Researcher: The target is a DUF6894 domain-containing protein from Bradyrhizobium, possibly just one domain of it. The site spans a helix, neighbouring strands and adjoining loops.

The target sequence is MPRYYFDTSDNEKFVPDDVGVEIASFEDVKREASRAMADFAKDVLPGSVVRTLAIVVRDGGGPVLRVGLRFEIEHAAVR

The starting binder is a nanobody: QVQLQESGGGLVQAGGSLRLSCAASGSNILIFLMGWYRQAPGKLRELVAAILIAGSISYADSVKGRFTISRDNAKNTVYLQMNSLKAEDTAVYYCNAQVFVGLELVQYWGQGTQVTVSS

Predicted starting complex, target first:
Amino acid sequence: MPRYYFDTSDNEKFVPDDVGVEIASFEDVKREASRAMADFAKDVLPGSVVRTLAIVVRDGGGPVLRVGLRFEIEHAAVR
Amino acid sequence: QVQLQESGGGLVQAGGSLRLSCAASGSNILIFLMGWYRQAPGKLRELVAAILIAGSISYADSVKGRFTISRDNAKNTVYLQMNSLKAEDTAVYYCNAQVFVGLELVQYWGQGTQVTVSS
Repeated sequence: MPRYYFDTSDNEKFVPDDVGVEIASFEDVKREASRAMADFAKDVLPGSVVRTLAIVVRDGGGPVLRVGLRFEIEHAAVR
Repeated sequence: QVQLQESGGGLVQAGGSLRLSCAASGSNILIFLMGWYRQAPGKLRELVAAILIAGSISYADSVKGRFTISRDNAKNTVYLQMNSLKAEDTAVYYCNAQVFVGLELVQYWGQGTQVTVSS
């Protein structure tokens, strides 16, 4: 069963995954990474003004998927 | 700090059933994976079952069709329903979790619970 590594970033902070997990299919990898991103966003975005999050999935051959999220709050120009 | 508390082990006759539970506790944790490993005397620790945050499941071939893993995300708890138990299922069963603590993916282990199947 292939082993995948889920590296994370939050703006300039980057944290590699040194543990990994075996997942049977790449379709499952996409679903798991997407859900992890959604839960990260729920946890860290409140109070943020501009934030860029990413999960980069690697296998034995290198990166195979990037799940990215860009968040920004803009004030309206008219007031 | 994440703590794993297993329960549900014990002695059971062959053909019987047991249900293991493992609850994860800690502040500011995002549990990516929960699962069960087992180790019998003189053998290496082996994966039994794992379930990920979006519901992807894996089983060891030796337990497929007999064991069922499930997860209650609201309680941070994983369950292993073990049916049709055999003598070769006798082992210490360890809860395992991979948890995002901040950005870091960290692995945690329970203390283990003994399952003994008498023939």

Modeller: Numbering runs sequentially along each chain rather than by an antibody scheme. All structures and outcomes here are computed, not measured. The binder's CDR1 and CDR2 mostly face the target's helix, from Asp28 to Phe40, while CDR3 lies along the strand and loop from Thr8 to Gly20.

Researcher: What do L52H, I53Q and L105R together do to binding?

Modeller: Predicted binding becomes much weaker. In the starting design, the binder's Leu52 rests against the target's Val21, Ile23 and Glu32, Ile53 against Arg35 and Asp39, and Leu105 against Asp17. The mutant has no reliable placement on the target. Trading greasy side chains for polar ones may be the cause, but no single mutation can be blamed.

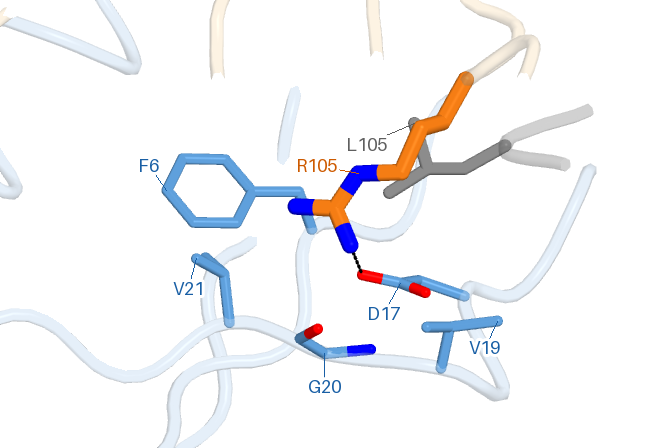
L105R near the target's Asp17, Val19 and Val21, with the old side chain gray, the new one orange and target residues blue. The close-ups each come from a single predicted structure, whose polar contacts are dashed; the text follows the consensus of the predictions, so the two can differ.

Researcher: Would S58Q, in CDR2, loosen the binder's grip?

Modeller: No, the modelled grip tightens, and this mutant becomes the current lead. Both serine and glutamine touch the target's Met1. Glutamine is longer and can reach more hydrogen-bond partners, but the contacts show no clear reason for the gain.

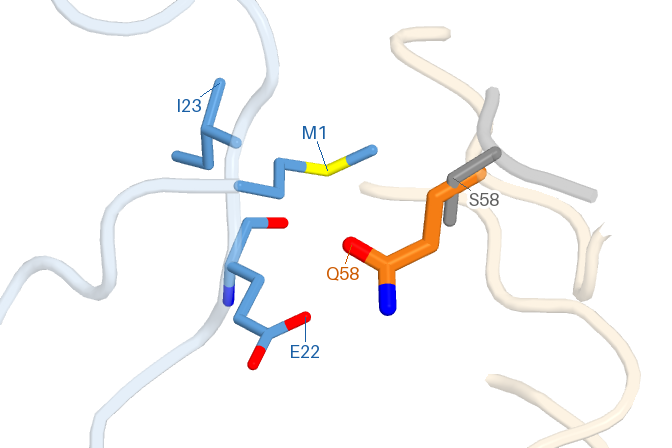
S58Q with the target's Met1, Glu22 and Ile23.

Researcher: Is the effect of I53Q, G55F and F100L on affinity positive, negative or null?

Modeller: Strongly negative in the prediction. In the current lead, the backbones of the binder's Ile53 and Gly55 hydrogen-bond to the target's Glu32, Ile53 also bonds to Arg35, and Phe100 sits against Thr8 and Phe40. No dependable complex emerges for the mutant. A ring in place of glycine could distort CDR2, though the three effects cannot be separated.

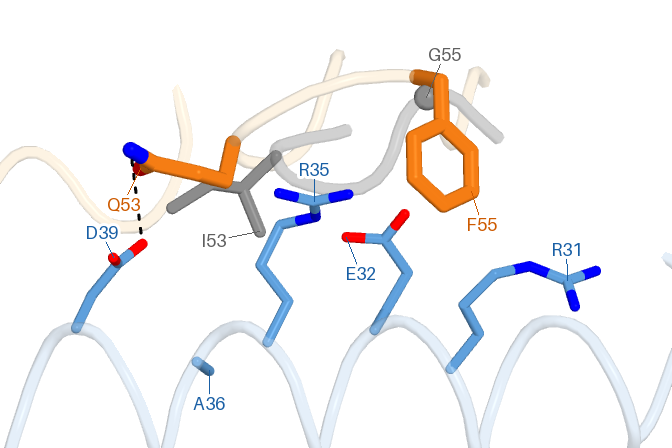
I53Q and G55F beside the target's Arg31, Glu32, Arg35 and Asp39.

Researcher: Is the S56T mutant going to bind worse?

Modeller: No, it is predicted to bind better, so Thr56 joins Gln58 in the current lead. Threonine keeps serine's side-chain and backbone hydrogen bonds to the target's Glu32, adds one to Arg31 and touches Asp28. Its extra methyl group may hold the hydroxyl in a useful orientation. The binder's Gln58 also leaves Met1 to hydrogen-bond with the backbone of the target's Glu22.

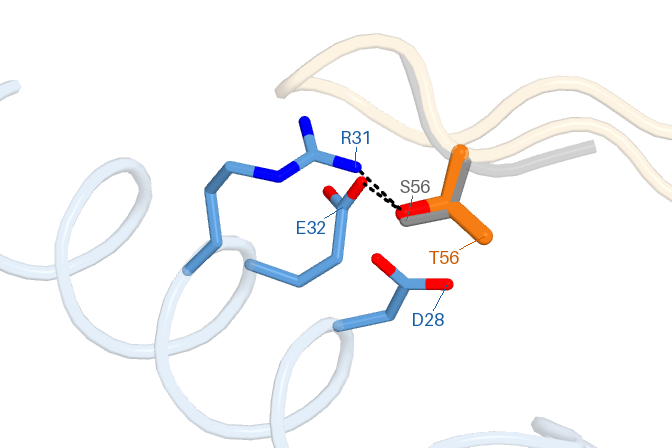
S56T with the target's Asp28, Arg31 and Glu32.

Researcher: Do A54L, G55T and T56I make a better or a worse binder?

Modeller: A far worse one, by prediction. In the current lead, all three CDR2 residues hydrogen-bond to the target's Glu32, and Ala54 nestles against Arg31 and Arg35. The mutant finds no convincing binding position. Each replacement is bulkier, and isoleucine lacks the hydroxyl, so together they probably spoil a close, polar fit.

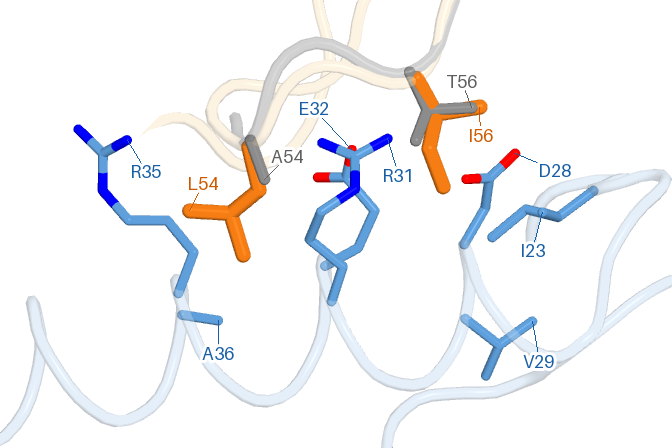
A54L and T56I, laid onto the earlier design's pose, near the target's Asp28, Arg31, Glu32 and Arg35.

Researcher: What consequence does L103R, in CDR3, have for binding?

Modeller: Computed binding weakens sharply. Leucine lies across the target's Thr8, Ser9, Asp10, Lys13 and Val15. Arginine keeps the backbone hydrogen bond to Thr8, forms a salt bridge with Asp10 and touches Phe40, but gives up the broad packing and approaches the target's positively charged Arg51. The salt bridge apparently cannot repay those costs.

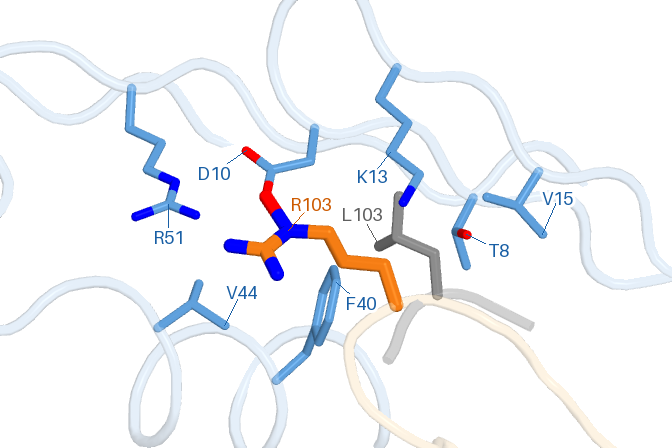
L103R among the target's Thr8, Asp10, Lys13, Val15, Phe40 and Arg51.

Researcher: Would the F100I mutant lose grip?

Modeller: Yes, its predicted grip loosens greatly. The binder's Phe100 meets the target's Thr8 and Phe40, whereas isoleucine makes no lasting contact. The binder's Gln98 also loses touch with Val19. Being hydrophobic seems insufficient here, and the ring's reach and flat face probably matter.

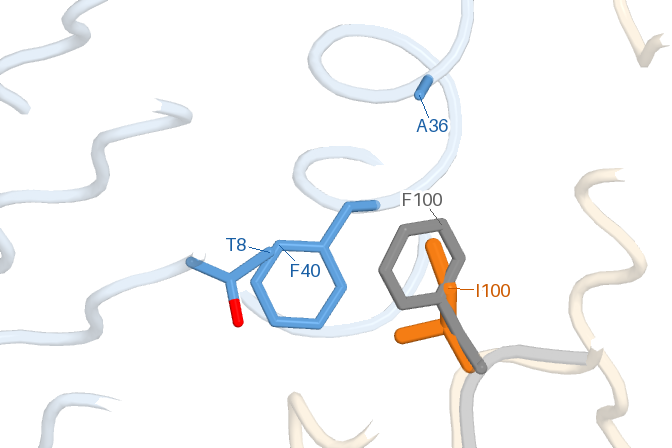
F100I with the target's Thr8, Ala36 and Phe40.

Researcher: How does E104R affect affinity?

Modeller: Positively, in the model, and Arg104 enters the current lead. Both side chains lie against the target's Val15, and no salt bridge appears. The target is acidic nearby, at Asp17 and Asp18, so reversing the charge may ease repulsion, though the contacts alone do not establish that.

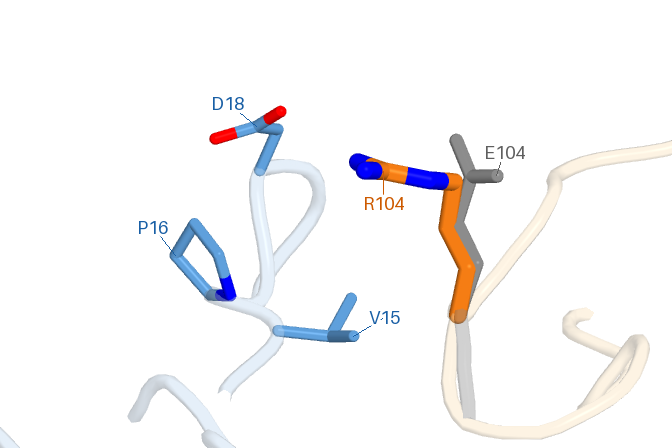
E104R near the target's Val15, Pro16 and Asp18.

Researcher: Does L103N bind worse than the current lead?

Modeller: Yes, it is expected to bind worse. Asparagine adds hydrogen bonds to the target's Thr8 and the backbone of Lys13, and still touches Val15 and Phe40. However, leucine's packing against Thr8, Asp10 and Lys13 goes, and the binder's Phe100 loses Phe40. As with arginine, new polar bonds seem a poor exchange for leucine's nonpolar fit.

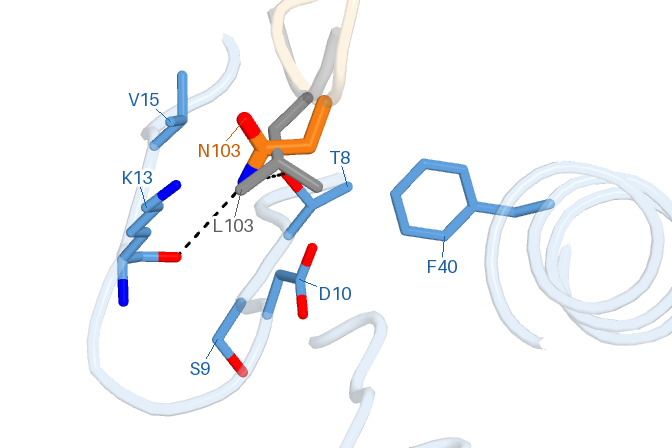
L103N with the target's Thr8, Asp10, Lys13, Val15 and Phe40.

Researcher: Is the binder better or worse with L30V, G102R and R104Q?

Modeller: Worse, according to the prediction. In CDR1, Leu30 touches the target's Asp39 and Phe40, but the shorter valine reaches only Asp39. Gly102 grazes Phe40, while arginine there finds no stable partner. Gln104 keeps the Val15 contact without the positive charge, and the binder's Phe32 gains contact with Glu32. Lost coverage of Phe40 is a plausible cause, but these mutations are not isolated.

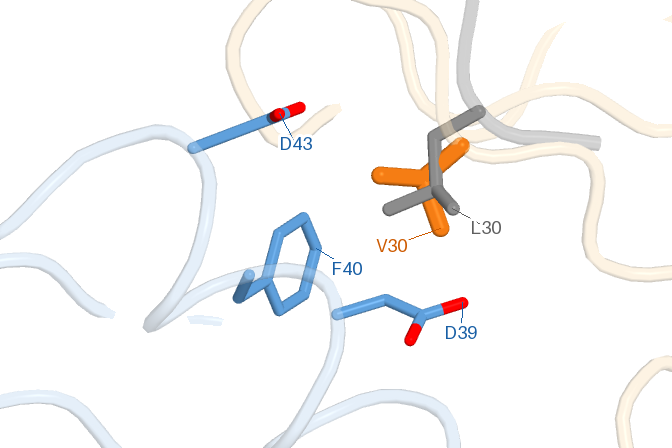
L30V beside the target's Asp39, Phe40 and Asp43.

Researcher: What happens to binding with N28G, L30I and Q98A?

Modeller: It is predicted to strengthen, and all three carry into the current lead. The binder's position 28 has no persistent target contact either way, and Ile30 retains both Asp39 and Phe40. Ala98 gives up glutamine's contact with Val19 and its hydrogen bond to the Gly20 backbone, merely brushing Val21.

Elsewhere, the binder's Phe32 takes over the target's Val21 from Leu33 and Leu52. Phe32 and Ile53 settle against Glu32, while Gly55 loses its bond to that residue. The interface may seat better overall, but no one mutation can take the credit.

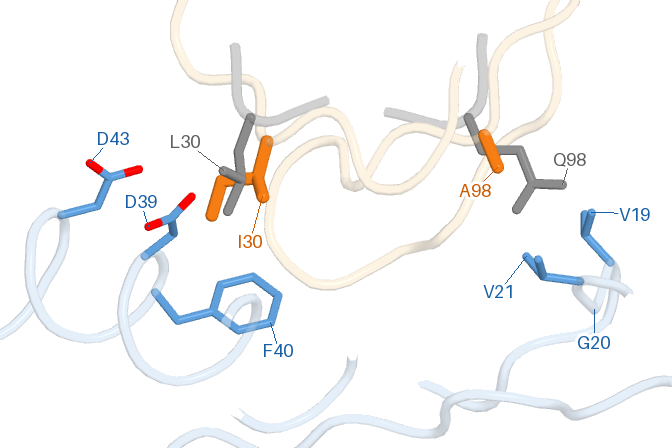
L30I and Q98A with the target's Val19, Gly20, Val21, Asp39 and Phe40.

Researcher: Would V106Y, in CDR3, loosen the grip?

Modeller: No, the computed grip stays about the same, so Val106 remains. Valine has no regular target contact, and tyrosine only skims Val19. The binder's Arg104 gains a hydrogen bond to the backbone of the target's Pro16, without evident benefit.

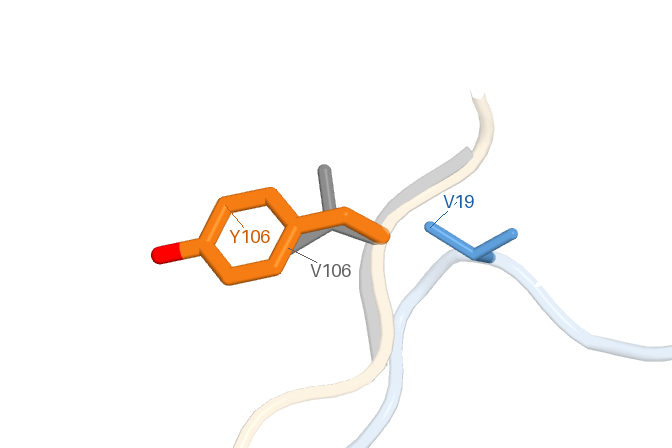
V106Y near the target's Val19.

Researcher: Is the effect of L105I positive, negative or null?

Modeller: Negative for predicted affinity. Isoleucine keeps leucine's contact with the target's Asp17 and adds Val19, but other contacts shift. The binder's Phe32 and Ile53 lose their packing against Glu32, and Gln58 loses a hydrogen bond to the Ala24 backbone. In return, Leu33 meets Val21, Ile53 meets Asp39, and Gly55 bonds to Glu32 again. Branching nearer the backbone may nudge the binder into a less favorable position.

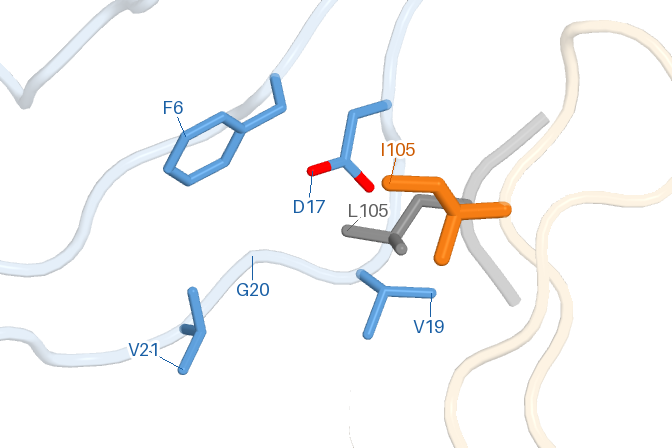
L105I with the target's Phe6, Asp17, Val19 and Val21.

Researcher: Will the V106Q mutant bind worse?

Modeller: No, about equally in the model, and it is not kept. Like tyrosine, glutamine just reaches the target's Val19, where valine makes no lasting contact. This position seems too peripheral for its chemistry to matter much.

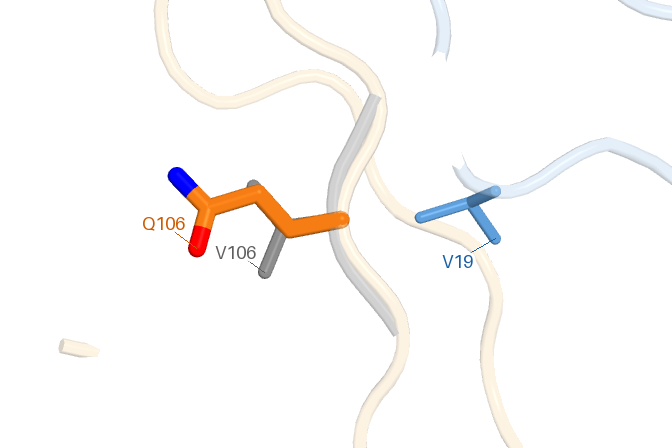
V106Q beside the target's Val19.

Researcher: Does G102E give a better or a worse binder?

Modeller: Neither; predicted binding stays comparable, and Gly102 stays. Glycine's faint contact with the target's Phe40 gives way to equally faint ones with Lys13 and Val15. The binder's Leu103 gains Phe40 but loses Asp10 and Lys13, so the changes may cancel.

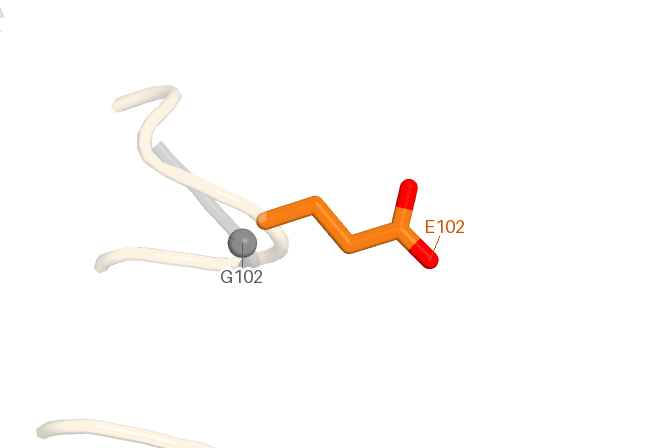
Close-up of G102E, with no target residue near enough to be drawn.

Researcher: What does Q107A, in CDR3, do to binding?

Modeller: Predicted binding is essentially unchanged, and the current lead keeps Gln107. Glutamine rests on the target's Val19, which alanine hardly reaches, so that contact appears to contribute little.

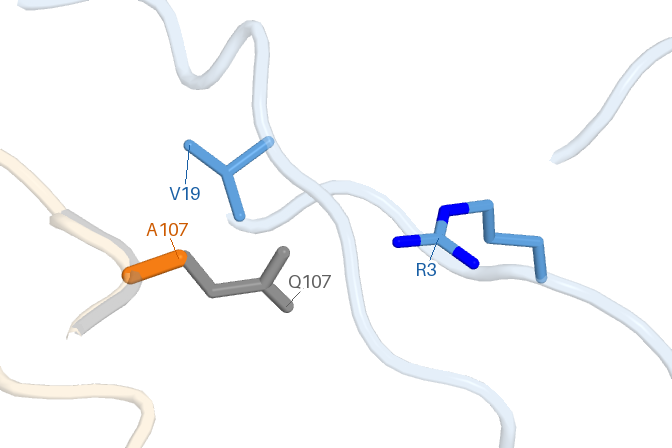
Q107A near the target's Arg3 and Val19.

Researcher: Which design is best overall?

Modeller: The one carrying N28G, L30I, S56T, S58Q, Q98A and E104R. It is predicted to bind far better than the starting design, with a confidently modelled interface.

Its sequence is QVQLQESGGGLVQAGGSLRLSCAASGSGIIIFLMGWYRQAPGKLRELVAAILIAGTIQYADSVKGRFTISRDNAKNTVYLQMNSLKAEDTAVYYCNAAVFVGLRLVQYWGQGTQVTVSS

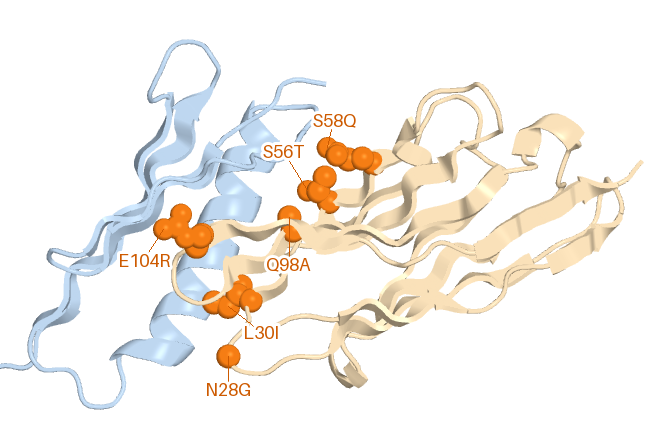
The whole final complex, with the target pale blue, the binder pale orange and side chains that differ from the start as orange spheres.

Researcher: What does this target want from a binder?

Modeller: The predictions favor a compact CDR2 that hydrogen-bonds to the target's Glu32 through the backbones of Ile53, Ala54 and Thr56, with the threonine hydroxyl suited to Arg31 and Glu32. They also favor glutamine at 58, which reaches the target's backbone at Glu22 and Ala24.

Around that polar anchor, they favor well-fitted nonpolar side chains: an aromatic ring at 100 against the target's Thr8 and Phe40, leucine at 103 across Thr8 and Val15, and leucine over isoleucine at 105. Leucine or isoleucine at 30 covers Phe40, and the binder's Phe32 lies against Phe6, Val21 and Ala36. At 104, beside the acidic loop, arginine is preferred to glutamate. Positions 102, 106 and 107 tolerate the single mutations tried without gaining from them.

The predictions argue against polar or charged replacements for Leu103, even ones that add bonds, and against losing the ring at 100. Bulkier or more polar substitutions across positions 52 to 55 also look risky, though that evidence comes only from combined mutations.